# Fitting a nanobody to a strand and its neighbouring helices

An exposed strand offers backbone hydrogen bonds that demand exact geometry, while helices beside it present a mixture of nonpolar, polar and charged side chains. A binder must satisfy both surfaces at once. That is the problem posed by this target, a phage protein from Eubacteriales. Every structure and outcome below is computed, and none rests on a binding measurement.

Target sequence: MSQFNFTVSYLDANGQKHDQEIYLDSQDYKRHYEQNYSTLMQNYPPDQAEKHILATKKHYIEETLAHQFGSHTALEYDVAEMIDTLDRDIKGAL

Starting nanobody: QVQLVESGGSLVQPGGSLRLSCAASGRTISDDGVGWFRQAPGKEREFVAAISGRISILNYADSAKGRFTLSRDNTKNTVYLQMNSLKPDDTAVYYCAASESGRAIRDSEEYDYWGQGTQVTVSS

Modelled complex:
């Protein structure tokens, strides 16, 4: 199963807090950063390449959630947990 | 002319599985949000599951969590609903819908295109 459950919190127009369960797909996540991986590993020392890859992963998740919930909501989520969970699934498939 | 065509509905026993398909023509739905809704006789239409376009965010109704799985095959312009551990309460006409917003939306009024429905019947 490549779909994983996470909770996102936001405020509605009345200032009321809502928690919403969503699912992210590890294969879609992998697809979005994969094309630049070889280039980064060739052009940077390993530690720097990993930092750029992590930033790409964060940007992917944050842009996706911002689009889904709109830029005007006060989103709260654990992006590190999302990355850890999705990366663990991808690495396990190797 | 945009068309969404559901298929895969049938009669199954409790505990059985079905895979519903929503095939689109006249429009590429890879960037659309796609939702599944269902309506049983005498009941209001209810949300089942939705998948966002491009990057998959998925929303599931409580009744579907753990039993139903949405997926998308953009090479076939099709979205699938895999339904496992079916119960008599899952008996309904299932509709797919697409939203140009690209969001995985629970509110049926936010969808731009609708299919005709496919009947799922779960009985012993």
């Amino acid at each position: 199963m490549s779909q994983f459950n996470f909770t996102v919190s936001y405020l509605d127009a009345n200032g009321q807090k809502h928690d919403q369960e969503i699912y992210l797909d590890s294969q879609d996540y992998k697809r979005h950063y994969e094309q630049n991986y070889s280039t980064l590993m060739q052009n940077y020392p390993p530690d720097q390449a990993e930092k750029h890859i992590l930033a790409t992963k964060k940007h992917y998740i944050e842009e996706t959630l911002a689009h889904q919930f709109g830029s005007h909501t006060a989103l709260e989520y654990d992006v590190a947990e999302m990355i850890d969970t999705l990366d663990r699934d991808i690495k396990g498939a190797l | 002319q945009v068309q969404l065509v559901e298929s895969g509905g049938s009669l199954v026993q409790p505990g059985g599985s079905l895979r519903l398909s929503c095939a689109a023509s006249g429009r590429t739905i890879s960037d659309d949000g796609v939702g599944w809704f269902r309506q049983a006789p005498g009941k209001e239409r209810e949300f089942v599951a939705a998948i966002s376009g491009r990057i998959s965010i998925l929303n599931y109704a409580d009744s579907a969590k753990g039993r139903f799985t949405l997926s998308r095959d953009n090479t076939k312009n099709t979205v699938y609903l895999q339904m496992n551990s079916l119960k008599p309460d899952d008996t309904a006409v299932y509709y797919c819908a697409a939203s140009e917003s690209g969001r995985a939306i629970r509110d049926s009024e936010e969808y731009d295109y609708w299919g005709q429905g496919t009947q799922v019947t779960v009985s012993s």

The nanobody binds in the model mainly through its second complementarity-determining loop, CDR2. Its Leu58 pairs backbone to backbone with target Tyr23 on the strand, while its Ile55 and Ile57 reach the helices. The third loop, CDR3, meets target His67 and Gln68. Each mutant is made from, and compared with, the parent sequence, meaning the best design so far.

## The strand and the Gln68 region

The first mutant changes binder isoleucine 57 to valine and leucine 58 to isoleucine, and the predicted effect is positive. Val57 keeps target Ile22 and Gln68 but gives up Thr64 and Leu65. Ile58 retains the backbone bond to target Tyr23, though it no longer packs against that residue. Lost contacts do not explain a gain, but both new side chains branch at the beta carbon, which may favor an extended backbone. Both changes are carried forward.

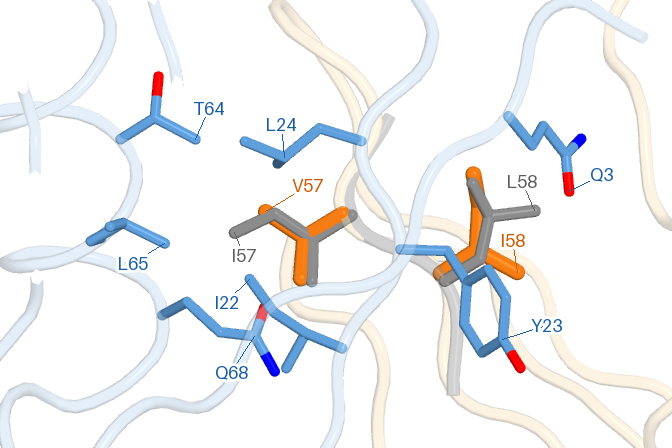
Isoleucine 57 to valine and leucine 58 to isoleucine near target Ile22, Tyr23 and Gln68, with old side chains gray, new ones orange and target residues blue. Here and below, any dashes link polar atoms that lie close in one sampled model; only those that persist from model to model count as bonds in the text.

Changing binder asparagine 59 to isoleucine is predicted to be advantageous. A hydrogen bond to target Gln20 gives way to packing on the same residue. Glutamine has methylene groups as well as an amide, and covering them may be worth more than a bond for which water competes. Ile59 joins the parent sequence.

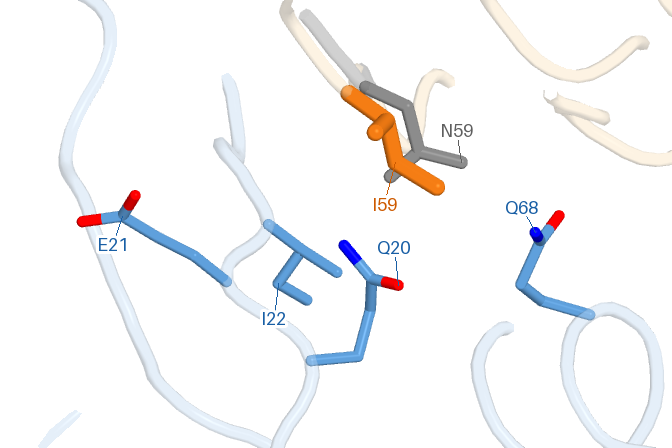
Asparagine 59 to isoleucine, with target Gln20, Glu21 and Ile22.

Together, the binder changes isoleucine 59 to serine, arginine 103 to asparagine and alanine 104 to serine are predicted to be severely damaging. The old residues touch target Gln20, His67 and Gln68, but the mutant cannot be placed reliably on the target, so no particular contact can be blamed.

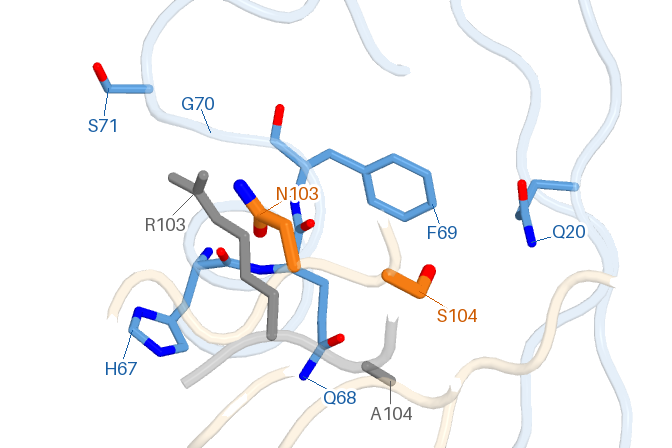
Arginine 103 to asparagine and alanine 104 to serine, near target His67 and Gln68.

Changing binder serine 52 to threonine is predicted to be tolerated, with no clear gain. Serine grazes target Gln68, and threonine grazes Thr64 as well. Nearby, binder Val57 trades target Gln68 for Leu24 and Leu65. The extra methyl group appears to fit, but the parent sequence keeps serine.

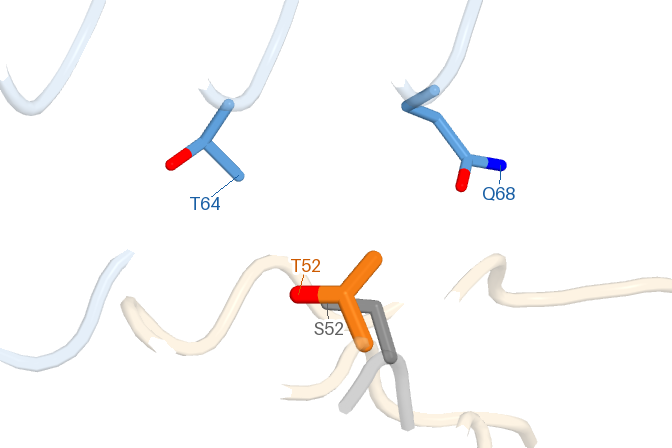
Serine 52 to threonine, beside target Thr64 and Gln68.

A mutant with binder valine 57 to leucine and isoleucine 59 to alanine is expected to hurt binding. Leu57 adds packing on target Leu24 and Thr64, whereas Ala59 loses Gln20 and finds no steady partner. The loss at 59 is a plausible cause, although leucine may also suit position 57 less well. Neither change is kept.

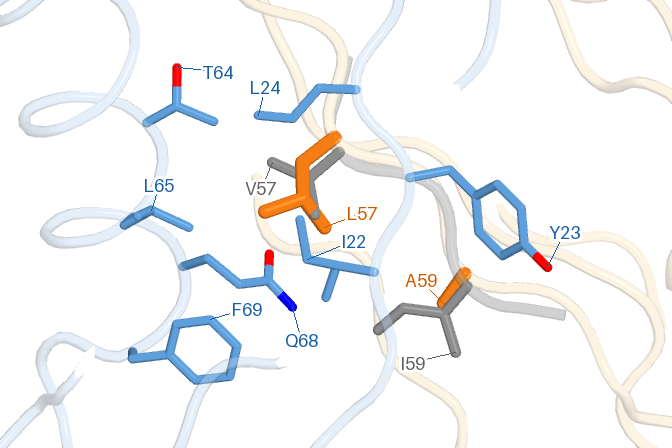
Valine 57 to leucine and isoleucine 59 to alanine, with target Ile22, Leu24, Thr64 and Gln68.

Reverting binder isoleucine 58 to leucine has a neutral predicted effect. Packing on target Tyr23 returns, and the backbone bond persists. Since the two isomers perform alike here, the first mutant's gain may owe more to Val57. Ile58 stays.

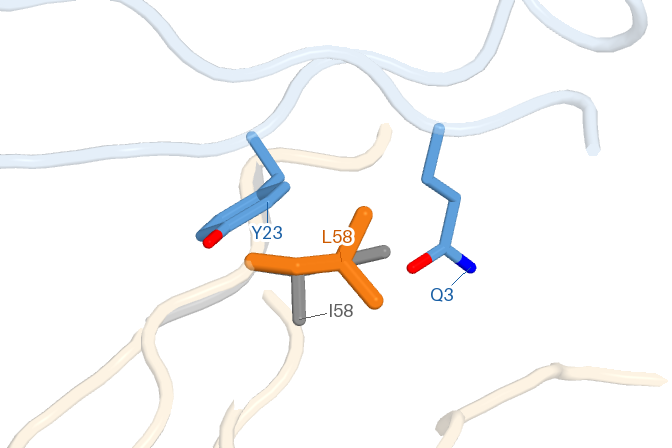
Isoleucine 58 to leucine, beside target Gln3 and Tyr23.

## The helical face

Combining binder serine 52 to threonine, isoleucine 55 to leucine and serine 56 to glycine is predicted to stabilize the complex. In the parent sequence, Ile55 rests on target Tyr60 and Thr64. Leu55 instead lies among Tyr29, His32, Tyr60 and Ile61, a largely aromatic and nonpolar cluster suited to a hydrocarbon side chain. The backbones of binder Arg54 and Leu55 gain hydrogen bonds to target His32, Gly56 preserves the backbone bond to target Asp28, and Thr52 settles against target Thr64 and Gln68.

Glycine's flexibility may let the loop seat the leucine. Threonine alone makes little difference, but the contributions within this combination cannot be separated. All three changes enter the parent sequence.

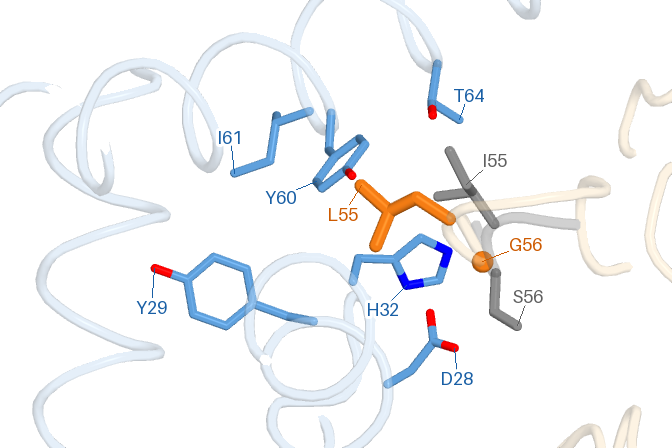
Isoleucine 55 to leucine and serine 56 to glycine, among target Asp28, Tyr29, His32, Tyr60 and Ile61.

For binder threonine 52 to isoleucine, the predicted effect is strongly negative. Ile52 keeps target Gln68 but loses Thr64. Further along the loop, Leu55 parts from target His32, and Arg54 loses the salt bridge it makes to target Glu63 in the parent sequence. Replacing a hydroxyl with an ethyl group probably displaces the loop, and Thr52 is retained.

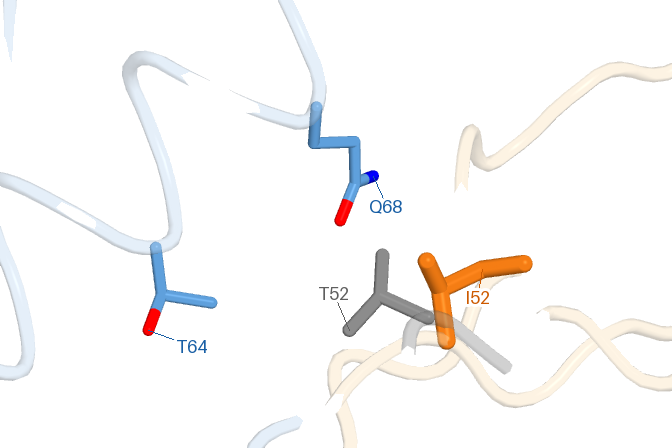
Threonine 52 to isoleucine, beside target Thr64 and Gln68.

## Across strand and helices

The binder changes glycine 56 to leucine, isoleucine 58 to phenylalanine and alanine 104 to aspartate are predicted to destabilize the complex greatly. Each adds contacts: Leu56 with target Leu24, Tyr29, Tyr60, Ile61 and Thr64, Phe58 with target Asp25, and Asp104 with the backbone of target Gln68. However, binder Leu55 loses target Tyr29, and the loop's backbone bonds to His32 disappear. Leu56 may compete with Leu55 for the same surface. The mutant is dropped despite its new contacts.

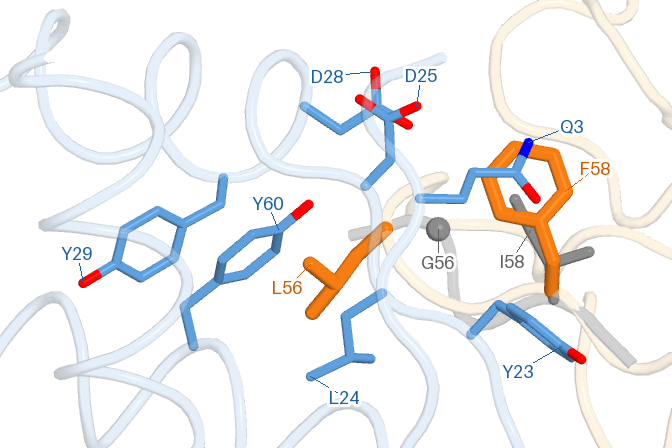
Glycine 56 to leucine and isoleucine 58 to phenylalanine, with target Tyr23, Leu24, Asp25 and Tyr29.

Pairing binder arginine 54 to leucine with isoleucine 58 to valine is predicted to be damaging. Leu54 keeps the backbone bond to target His32 but has no charge to pair with Glu63. The shorter Val58 still bonds to the backbone of target Tyr23 but stops packing against it. Either loss could matter, and the parent sequence stands.

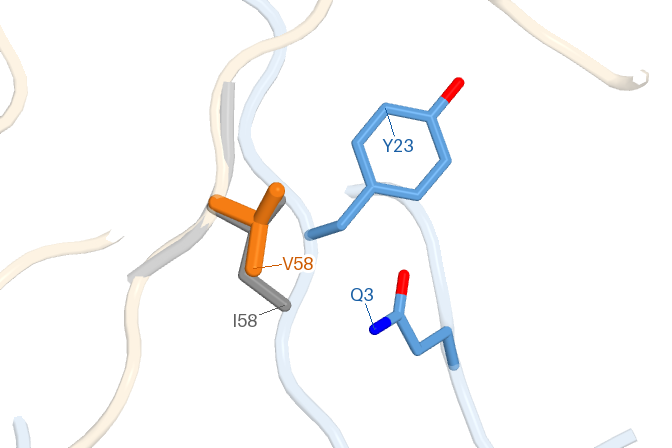
Isoleucine 58 to valine, beside target Gln3 and Tyr23.

With binder arginine 54 to histidine, isoleucine 58 to phenylalanine and glycine 102 to alanine, the predicted effect is negative. Phe58 spreads over target Gln3, Tyr23 and Asp25, and the Ala102 backbone bonds to target His67. Yet His54 holds neither target His32 nor Glu63, and binder Leu55 loses much of its grip on the helices. These losses seem to outweigh the gains, and the changes are discarded.

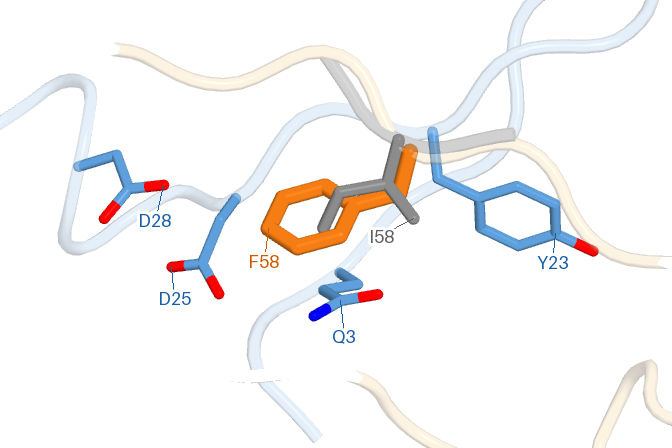
Isoleucine 58 to phenylalanine, with target Gln3, Tyr23 and Asp25.

Changing binder leucine 55 to alanine is expected to hurt badly. Alanine touches only target Thr64, leaving the aromatic cluster vacant. Binder Arg54 also loses target His32 and Glu63, and Gly56 loses target Asp28. This single change suggests that the leucine side chain anchors the loop and positions its neighbours for their polar bonds. Leu55 remains.

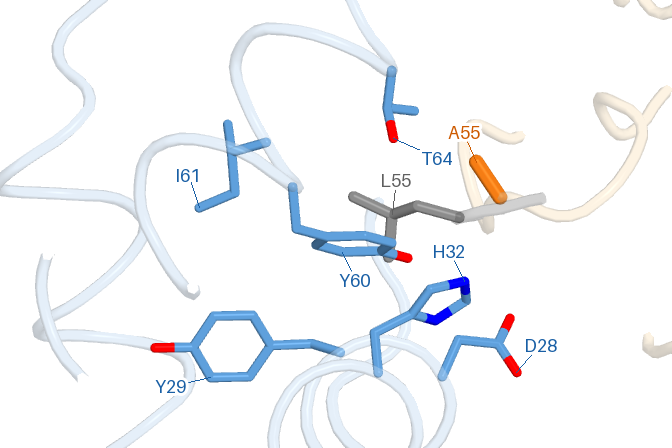
Leucine 55 to alanine, among target Tyr29, His32, Tyr60, Ile61 and Thr64.

The mutant carrying binder isoleucine 58 to methionine and arginine 103 to histidine is predicted to be highly damaging. Met58 adds target Gln3 and Leu24 to its contacts, while His103 stays against target Gln68 but lacks arginine's hydrogen bond to the His67 backbone. Binder Arg54 again loses its partners. Histidine's shorter reach may contribute, but neither change is tested alone, and neither is kept.

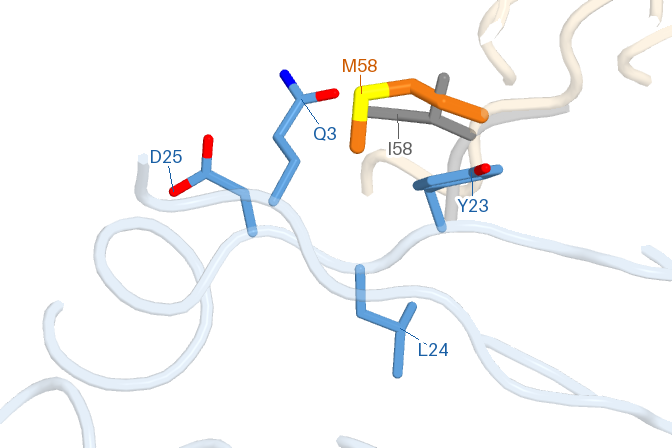
Isoleucine 58 to methionine, with target Gln3, Tyr23 and Leu24.

## Where both loops meet the helices

Changing binder threonine 52 to histidine is predicted to destabilize the complex sharply. The ring keeps target Thr64 and Gln68 and adds packing and a hydrogen bond with His67. Meanwhile, binder Leu55 loses target His32 and Gly56 loses target Asp28. As with isoleucine, a larger residue at 52 appears to push the loop out of position. The parent sequence is unchanged.

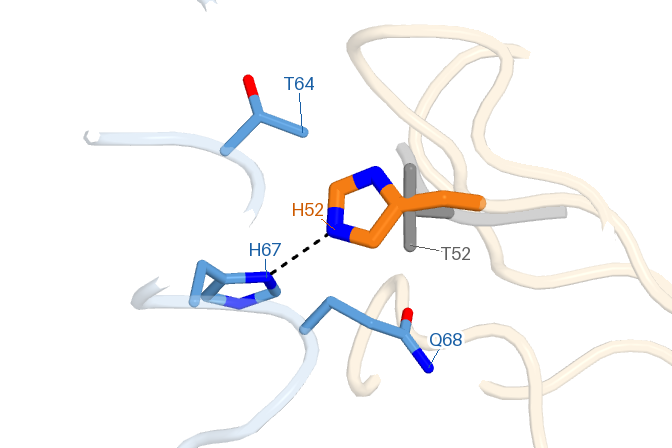
Threonine 52 to histidine, beside target Thr64, His67 and Gln68.

In CDR3, alanine 104 to proline has a strongly negative predicted effect. The backbone hydrogen bond to target Gln68 vanishes, plausibly because proline has no amide hydrogen to donate. Its rigid ring may also disturb CDR2, where Leu55 and Gly56 lose their backbone bonds to target His32 and Asp28. Ala104 is kept.

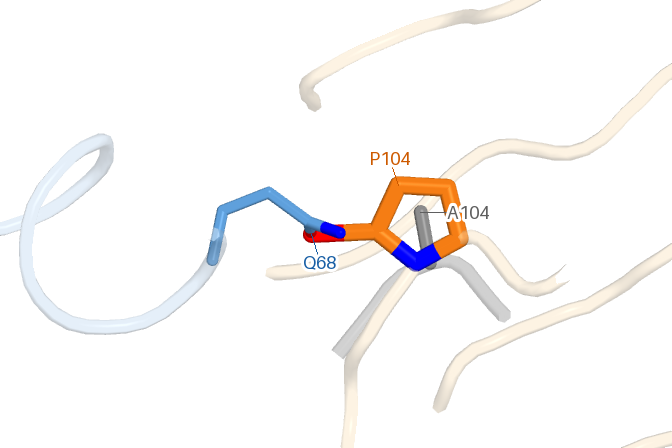
Alanine 104 to proline, beside target Gln68.

Changing binder leucine 55 to phenylalanine, isoleucine 59 to asparagine and alanine 104 to asparagine is expected to hurt severely. The old residues engage the target's aromatic cluster, Gln20 and Gln68, respectively. No dependable arrangement emerges for the mutant, so contacts cannot explain the result, though asparagine is already the less favored residue at 59. The mutant is set aside.

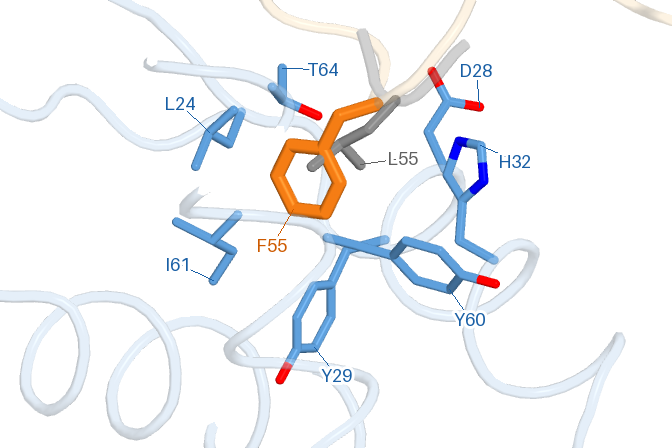
Leucine 55 to phenylalanine, among target Tyr29, His32, Tyr60 and Ile61.

## The whole interface

The best design carries Thr52, Leu55, Gly56, Val57, Ile58 and Ile59, all in CDR2. It is predicted to be far better than the starting nanobody, and its interface is modelled with confidence.

Final nanobody: QVQLVESGGSLVQPGGSLRLSCAASGRTISDDGVGWFRQAPGKEREFVAAITGRLGVIIYADSAKGRFTLSRDNTKNTVYLQMNSLKPDDTAVYYCAASESGRAIRDSEEYDYWGQGTQVTVSS

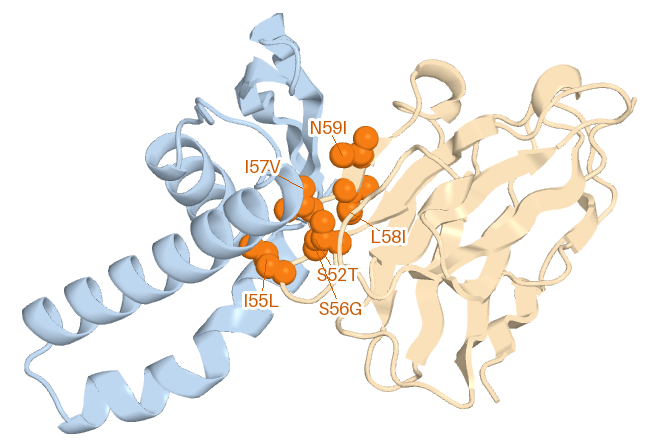
The final complex, with the target pale blue, the binder pale orange and side chains that differ from the start shown as orange spheres.

On the helices, the predictions favor leucine at binder position 55, seated among target Tyr29, His32, Tyr60 and Ile61. Around it they favor a small residue such as threonine at 52, arginine at 54 facing target Glu63, and glycine at 56, although the last two are tested only in combinations.

Along the strand, they favor branched nonpolar side chains: valine at 57, isoleucine or leucine at 58 with its backbone paired to target Tyr23, and isoleucine at 59 against target Gln20. Binder Ser101, Arg103 and Ala104 hold target His67 and Gln68 through hydrogen bonds involving backbone atoms. Framework residues Tyr60, Lys65 and Leu70 of the binder add contacts with target Gln3, Glu21 and Tyr23, but are never varied.

The predictions argue against bulk at 52, truncation at 55 and proline at 104. More generally, they disfavor gaining local contacts at the expense of the CDR2 backbone's hydrogen bonds to target His32 and Asp28.